# Reshaping a nanobody against a Clostridium sigma factor

The starting design was a 125-residue nanobody set against a helical surface of a Sigma-70 family RNA polymerase sigma factor from Clostridium. All structures and binding outcomes here were computed, not measured.

Target sequence: MDKEIYSLIKKRSEKGMELLINEYAPLIKAIVKKHLYNFPQYHEECINDVYLKIWNNITSFDKEKNILKNWIAAIAKYRAIDYKRKYLKTLEHINVKLEM

Starting nanobody: QVQLVESGGGVVQPGRSLRLSCAASGSISSIKGVGWYRQAPGKQRELVASISIRYGITNYADSVKGRFTISRDNSKNTMYLQMNSLKPEDTAVYYCYASRRLFIQEPRDDPDSYWGQGTQVTVSS

Co-folded model of the target and the binder:
């Protein structure tokens, strides 16, 4: 399955992304919910960004050094953490403003 | 062939809202993504928002994030663009767009895509 997904996405076949979504949507959702727990309003946007990042960056995956599942999980984790950091800075700004 | 019919354009004051509609008909079973492009006077056509039909994957131009929302009504083969907090720089002709591609990105002149006639949105004080 992973070889077929990778090969199709590398060939720019959107069938590969359809297979990836069907296979990995639960994993991606779980990772985003874990790392972006305090911001459920951003889960959908973050998940969509993960799919776009995979599609646009498949050539960065090195099948000789990594397995596809782990690479996908890393993208999902990285994107969720970036969203968390962005919106934690917003909360810190609000807290400083309220204290002033 | 795929036919796209737009509605909902008009003239509004800054800060107000409009809702654009695009009804699709014809050979629509092969369409995987739909969206909106706009073209302001003297500028290139740009993607505003897109959504994949099966998976609901959305993409927004940075200039409209948080203000515009794309949605679909599957039972009516109709797509909507809710445009809130409109600004003068949103003034453009808005085109409904449909594609056999899952991901809609840059404008294309290819046989995998279909365009509506365009609807004018003017935001002026």
């Amino acid at each position: 399955m992973d070889k077929e997904i990778y090969s199709l996405i590398k060939k720019r076949s959107e069938k590969g992304m359809e297979l990836l979504i069907n296979e990995y949507a639960p994993l991606i959702k779980a990772i985003v919910k874990k790392h972006l727990y305090n911001f459920p309003q951003y889960h959908e946007e973050c998940i969509n960004d993960v799919y776009l990042k995979i599609w646009n960056n498949i050539t960065s995956f090195d099948k000789e050094k990594n397995i596809l599942k782990n690479w996908i999980a890393a993208i999902a984790k990285y994107r969720a953490i970036d969203y968390k950091r962005k919106y934690l800075k917003t909360l810190e700004h609000i807290n400083v403003k309220l204290e002033m | 062939q795929v036919q796209l019919v737009e509605s909902g354009g008009g003239v509004v004051q800054p800060g107000r809202s409009l809702r654009l509609s695009c009804a699709a008909s014809g050979s629509i079973s092969s369409i995987k993504g739909v969206g909106w492009y706009r073209q302001a006077p003297g500028k290139q056509r740009e993607l505003v928002a897109s959504i994949s039909i099966r998976y609901g994957i959305t993409n927004y131009a940075d200039s409209v994030k948080g203000r515009f929302t794309i949605s679909r009504d599957n039972s009516k083969n109709t797509m909507y663009l809710q445009m809130n907090s409109l600004k003068p720089e949103d003034t453009a002709v808005y085109y409904c767009y449909a594609s056999r591609r899952l991901f809609i990105q840059e404008p294309r002149d290819d046989p995998d895509s279909y365009w509506g006639q365009g609807t004018q949105v003017t935001v002026s004080s």

Numbering runs sequentially along each chain rather than following an antibody scheme, and residues belong to the nanobody unless marked as the target's.

In CDR1, K32 formed a salt bridge with target E18. In CDR2, Y55 rested on target E18 and I21, I57 on target N48 and Y51, and N59 on target L52, while T58 hydrogen-bonded to target N48. In CDR3, L102 and F103 made backbone hydrogen bonds to target E14, F103 lay against target M17, L52 and W55, and Q105 hydrogen-bonded to target N56. Each round modified the incumbent, the best design so far, and was judged against it.

## CDR2 across the target helices

Round 1 tried T58F, replacing the threonine bonded to target N48. The variant was predicted to bind better and became the incumbent. F58 lay against target E44, E45 and N48, with a backbone hydrogen bond to the last. The ring's broader footprint probably outweighed two lost contacts, I57 with target N48 and N59 with target L52.

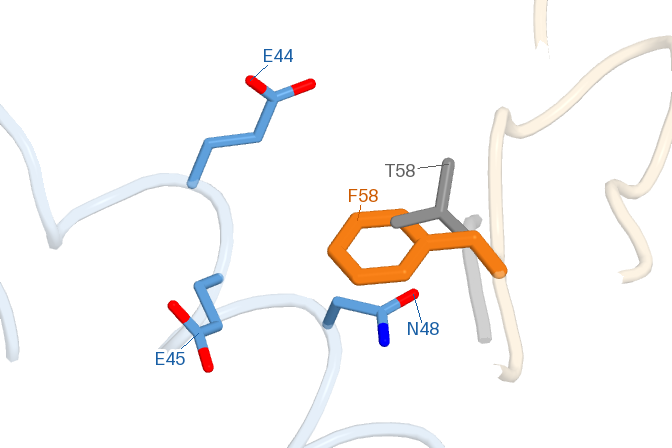
T58F is shown with the old side chain in gray, the new one in orange, and target E44, E45 and N48 in blue. Here and below, any dashes link polar atoms that lie close in one sampled model; a bond that most other predictions lack is treated as absent in the text.

Round 2 made Y55N, exchanging the ring on target E18 and I21 for a small amide. As a result, predicted affinity fell sharply. The variant could not be placed reliably on the target, but asparagine plausibly offered too little surface to cover this patch.

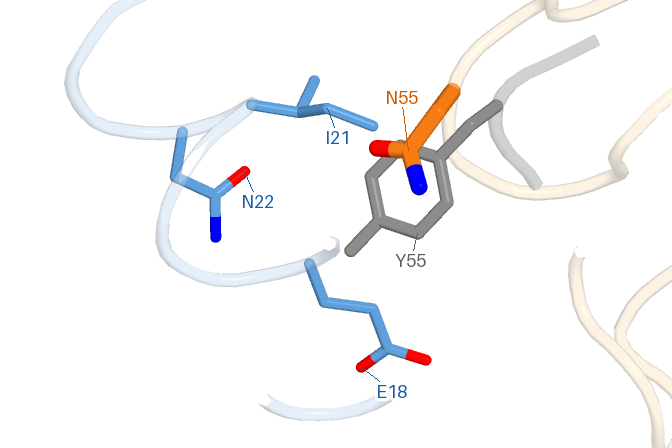
Y55N is shown beside target E18, I21 and N22.

Round 3 introduced Y55K/I57R, putting positive charges where tyrosine had met target E18 and I21 and isoleucine had met target Y51. Computed affinity worsened greatly, and no dependable pose emerged. Nearby acidic residues apparently did not compensate for the loss of nonpolar packing, though the two substitutions could not be judged separately.

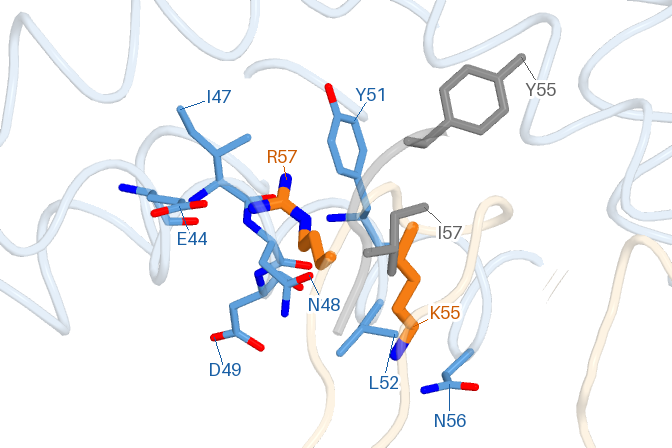
Y55K/I57R is overlaid on the earlier design's pose, near target E44, N48, Y51 and L52.

## Contacts around target E14 and Y51

Round 4 tested R101L/L102E. R101 had only grazed target E14, whereas L102 had both packed against it and bonded to it through the backbone. The predicted effect on binding was strongly unfavorable. The geometry was uncertain, but repulsion between the new glutamate and target E14 may have contributed.

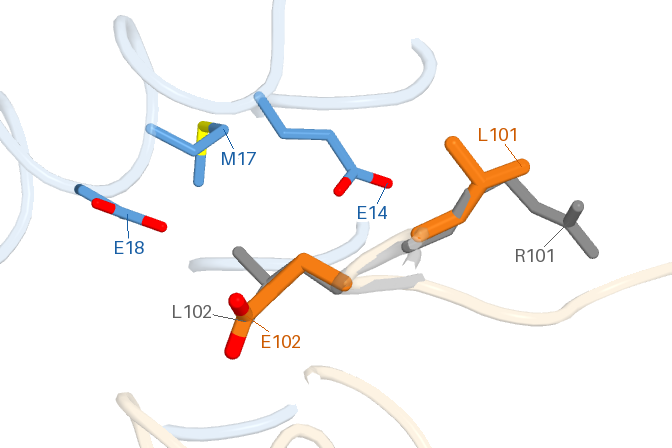
R101L/L102E is overlaid on the earlier design's pose, with target E14, M17 and E18.

Round 5 used I57V to trim one carbon from the side chain touching target Y51. This variant was predicted to bind worse and was dropped. V57 contacted target L52 instead, suggesting that isoleucine's extra reach toward the tyrosine was useful.

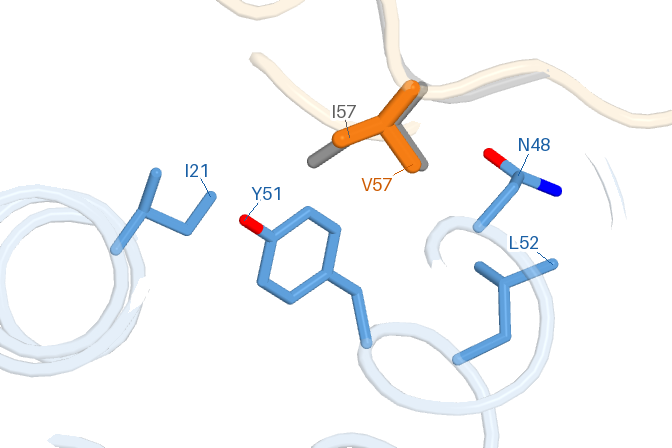
I57V is shown among target I21, N48, Y51 and L52.

Round 6 made L102D alone, replacing the leucine against target E14. Expected affinity decreased steeply as a result, with no trustworthy pose to inspect. As with glutamate at this position, an acid was probably a poor neighbor for target E14 and E18 and a poor substitute for leucine's nonpolar surface.

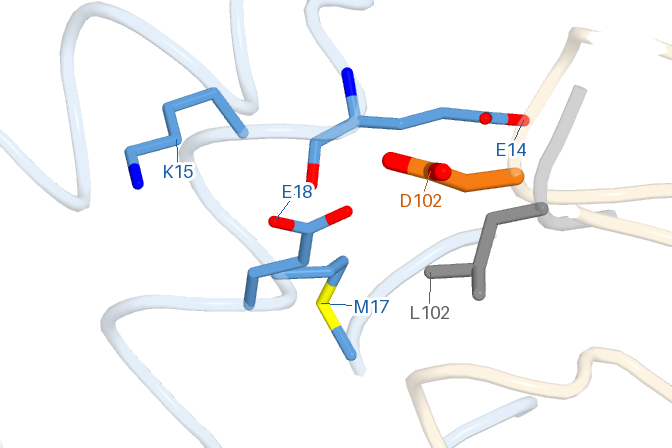
L102D is overlaid on the earlier design's pose, with target E14, K15, M17 and E18.

Round 7 tried L102M at that same contact with target E14. Modelled affinity improved greatly, and the substitution joined T58F in the incumbent. M102 kept leucine's packing and backbone bond, while R101 settled against target E14 and Q105 regained its initial hydrogen bond to target N56. Flexible, unbranched methionine may have let the whole loop seat better.

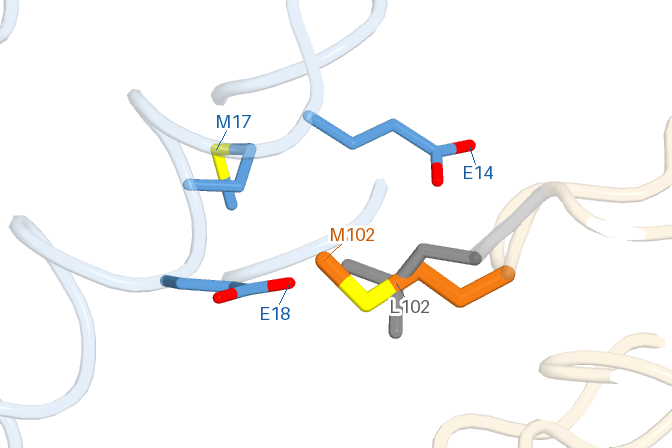
L102M is shown beside target E14, M17 and E18.

## The patch at target L52 and W55, and its flanks

Round 8 combined N59I/F103L. N59 had been only brushing target L52, while F103 had touched target E14, M17, L52 and W55. The computed effect on binding was favorable, and both substitutions were carried forward. I59 packed against target L52, and L103 retained target E14 and W55, including the backbone bond. M102 gained contact with target E18 as R101 eased off target E14. The new hydrophobic pairing at position 59 was a plausible benefit, but neither substitution was tested alone.

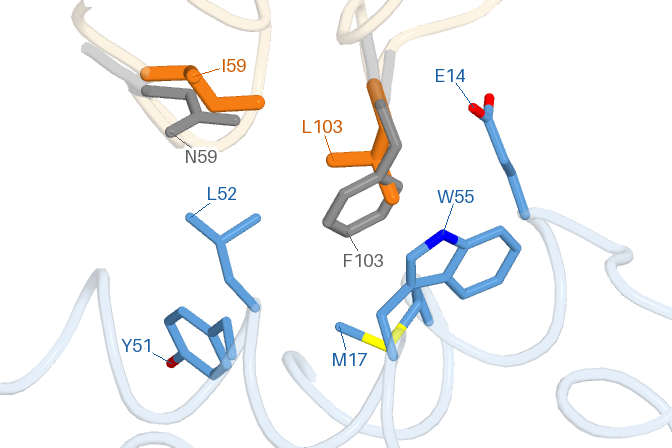
N59I/F103L is shown with target E14, M17, Y51, L52 and W55.

Round 9 introduced Y55K/F58V, replacing one ring on target E18 and I21 and another on target E44, E45 and N48. The variant was predicted to bind far worse and was discarded. Its placement was unresolved, perhaps because CDR2 had given up two broad contact surfaces at once.

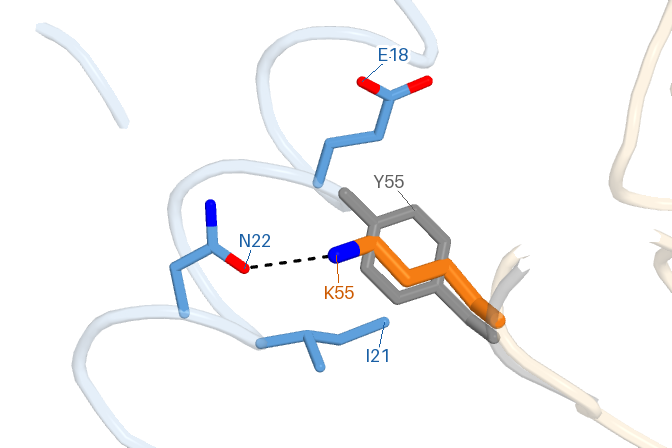
Y55K is shown near target E18, I21 and N22.

Round 10 tested Y55S/R101H, changing the tyrosine on target E18 and I21 and the arginine skimming target E14. With this pair, predicted affinity dropped markedly. S55 scarcely reached target I21, and H101 remained peripheral. R54 took over from K32 in the salt bridge to target E18, and L103 stopped packing against target E14. Losing the ring probably contributed, although the histidine may also have mattered.

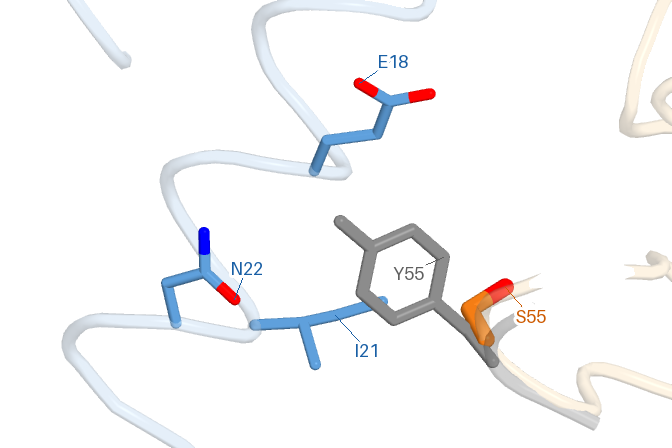
Y55S is shown alongside target E18, I21 and N22.

Round 11 made L103Q, placing an amide where leucine had met target E14 and W55. Computed affinity worsened severely, and no convincing binding arrangement was found. A polar group likely suited the tryptophan's surface less well than leucine or phenylalanine had.

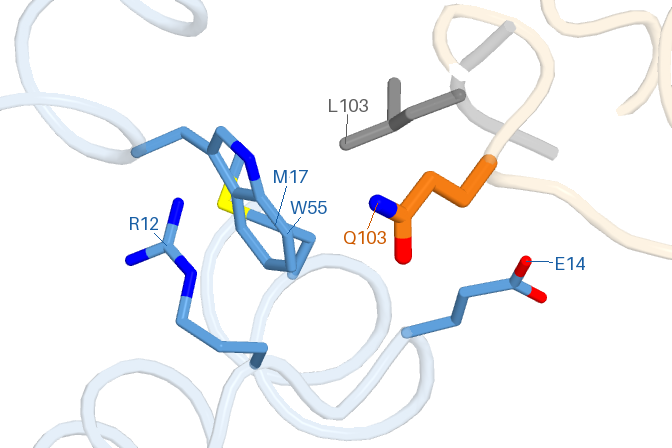
L103Q is shown with target R12, E14, M17 and W55.

## The center and edges of the two loops

Round 12 tried G56P/R101N, at positions that had lightly touched target N48 and E14, respectively. The modelled effect on binding was highly unfavorable. P56 grazed target I21, N48 and Y51, N101 packed against target E14, and I57 traded target L52 for target I21. Proline may have distorted a turn that relied on glycine's flexibility, but its effect was mixed with that of losing the arginine.

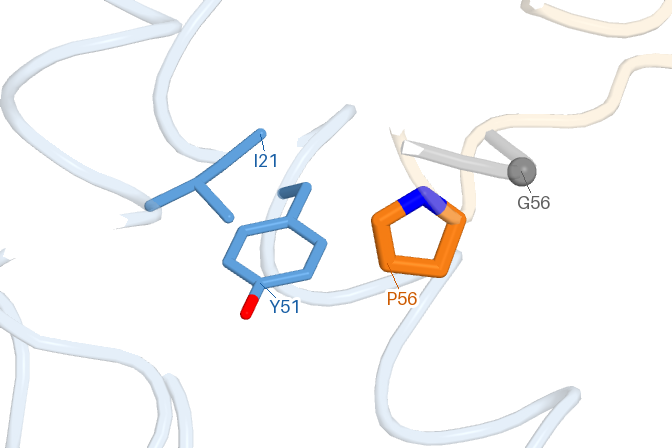
G56P is shown beside target I21 and Y51.

Round 13 used Y55M to put a flexible nonpolar chain in place of the ring on target E18 and I21. The variant was expected to bind much more weakly and was set aside. M55 kept both contacts and I57 gained target I21, but K32 lost its salt bridge to target E18. Hydrophobicity alone seemed insufficient, and tyrosine's shape may have helped organize its surroundings.

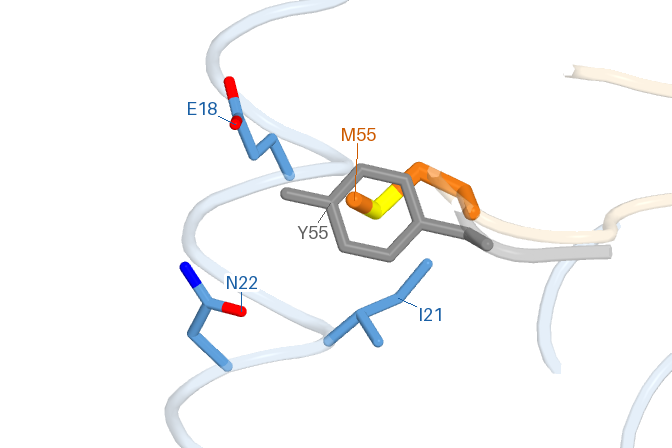
Y55M is shown with target E18, I21 and N22.

Round 14 isolated R101N, at the marginal contact with target E14. Predicted affinity decreased as a result. N101 touched that residue just as faintly, so the contacts did not explain the loss. Arginine may have supplied longer-range attraction to this acidic surface.

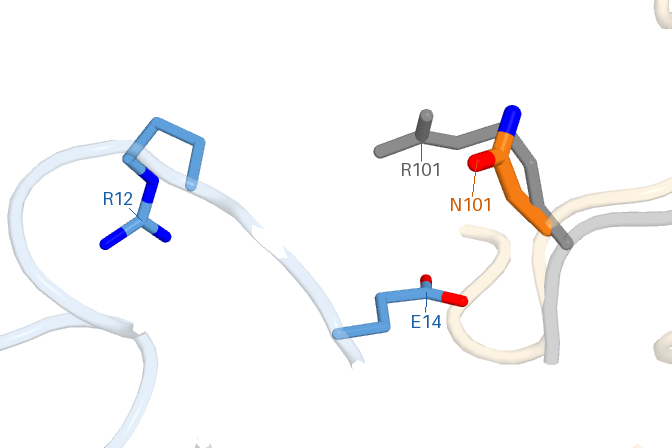
R101N is shown near target R12 and E14.

Round 15 introduced I57S/F58H, where isoleucine had covered target Y51 and L52 and phenylalanine had covered target E44, E45 and N48. Modelled affinity worsened substantially, leaving the pose in doubt. Making both neighbors smaller and more polar probably eroded CDR2's packing.

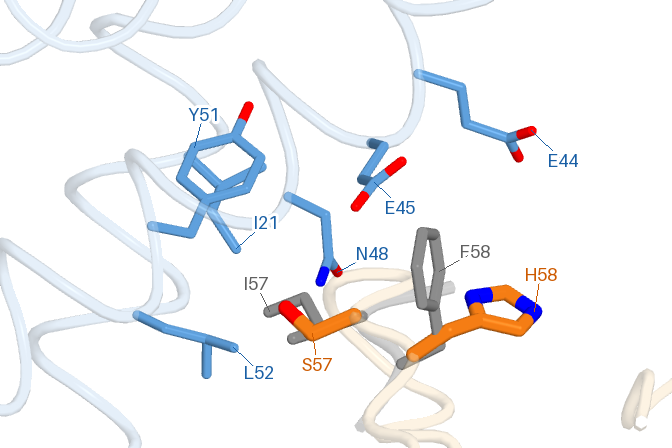
I57S/F58H is overlaid on the earlier design's pose, with target E44, E45, N48, Y51 and L52.

Round 16 tested L103M, replacing the leucine against target E14 and W55. The predicted effect on binding was about neutral, so the incumbent stayed. M103 preserved both contacts and the backbone bond, suggesting that this site accepted more than one hydrophobic shape.

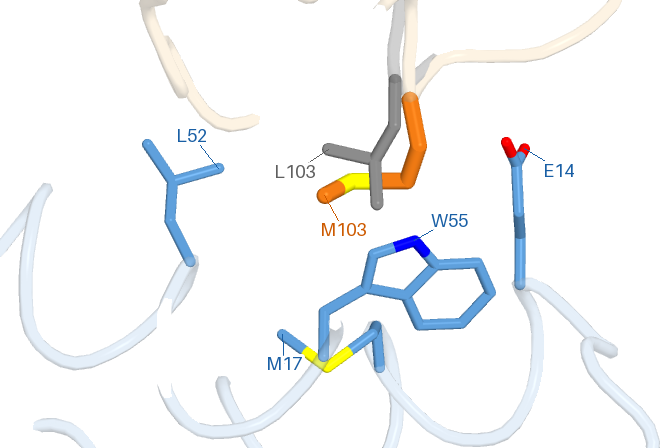
L103M is shown among target E14, M17, L52 and W55.

## The interface as a whole

The best design carried T58F/N59I/L102M/F103L. It was predicted to bind far better than the starting nanobody, with a confidently modelled interface.

Final nanobody: QVQLVESGGGVVQPGRSLRLSCAASGSISSIKGVGWYRQAPGKQRELVASISIRYGIFIYADSVKGRFTISRDNSKNTMYLQMNSLKPEDTAVYYCYASRRMLIQEPRDDPDSYWGQGTQVTVSS

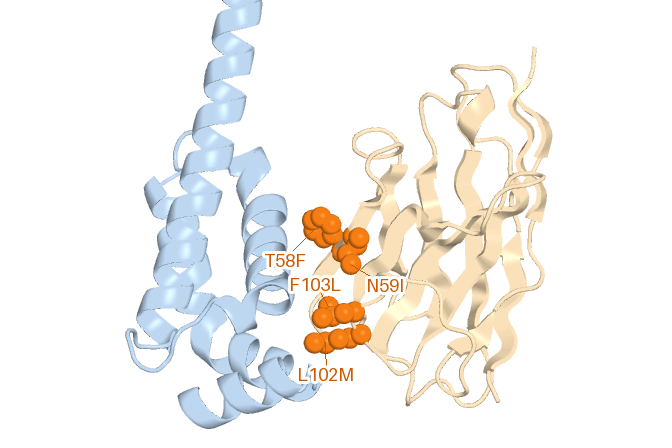
The final complex is shown with the target in pale blue, the nanobody in pale orange, and side chains that differ from the start as orange spheres.

Although this site is rich in glutamates, the predictions favored mostly aromatic and hydrophobic contacts. In CDR2, they favored tyrosine at 55 over target E18 and I21, isoleucine at 57 against target Y51 and L52, and phenylalanine at 58 across target E44, E45 and N48. Isoleucine at 59, on target L52, was supported only together with F103L. In CDR3, they favored methionine at 102 against target E14, M17 and E18, and leucine or methionine at 103 against target W55, with both positions keeping their backbone hydrogen bonds to target E14.

Positive charge appeared worth retaining at K32, opposite target E18, and at the peripheral R101. The predictions argued against replacing Y55, shortening I57, placing an acid at 102 or putting a polar amide at 103. On the less direct evidence of paired substitutions, they also discouraged proline at 56, charged or polar residues at 57, and smaller replacements for F58.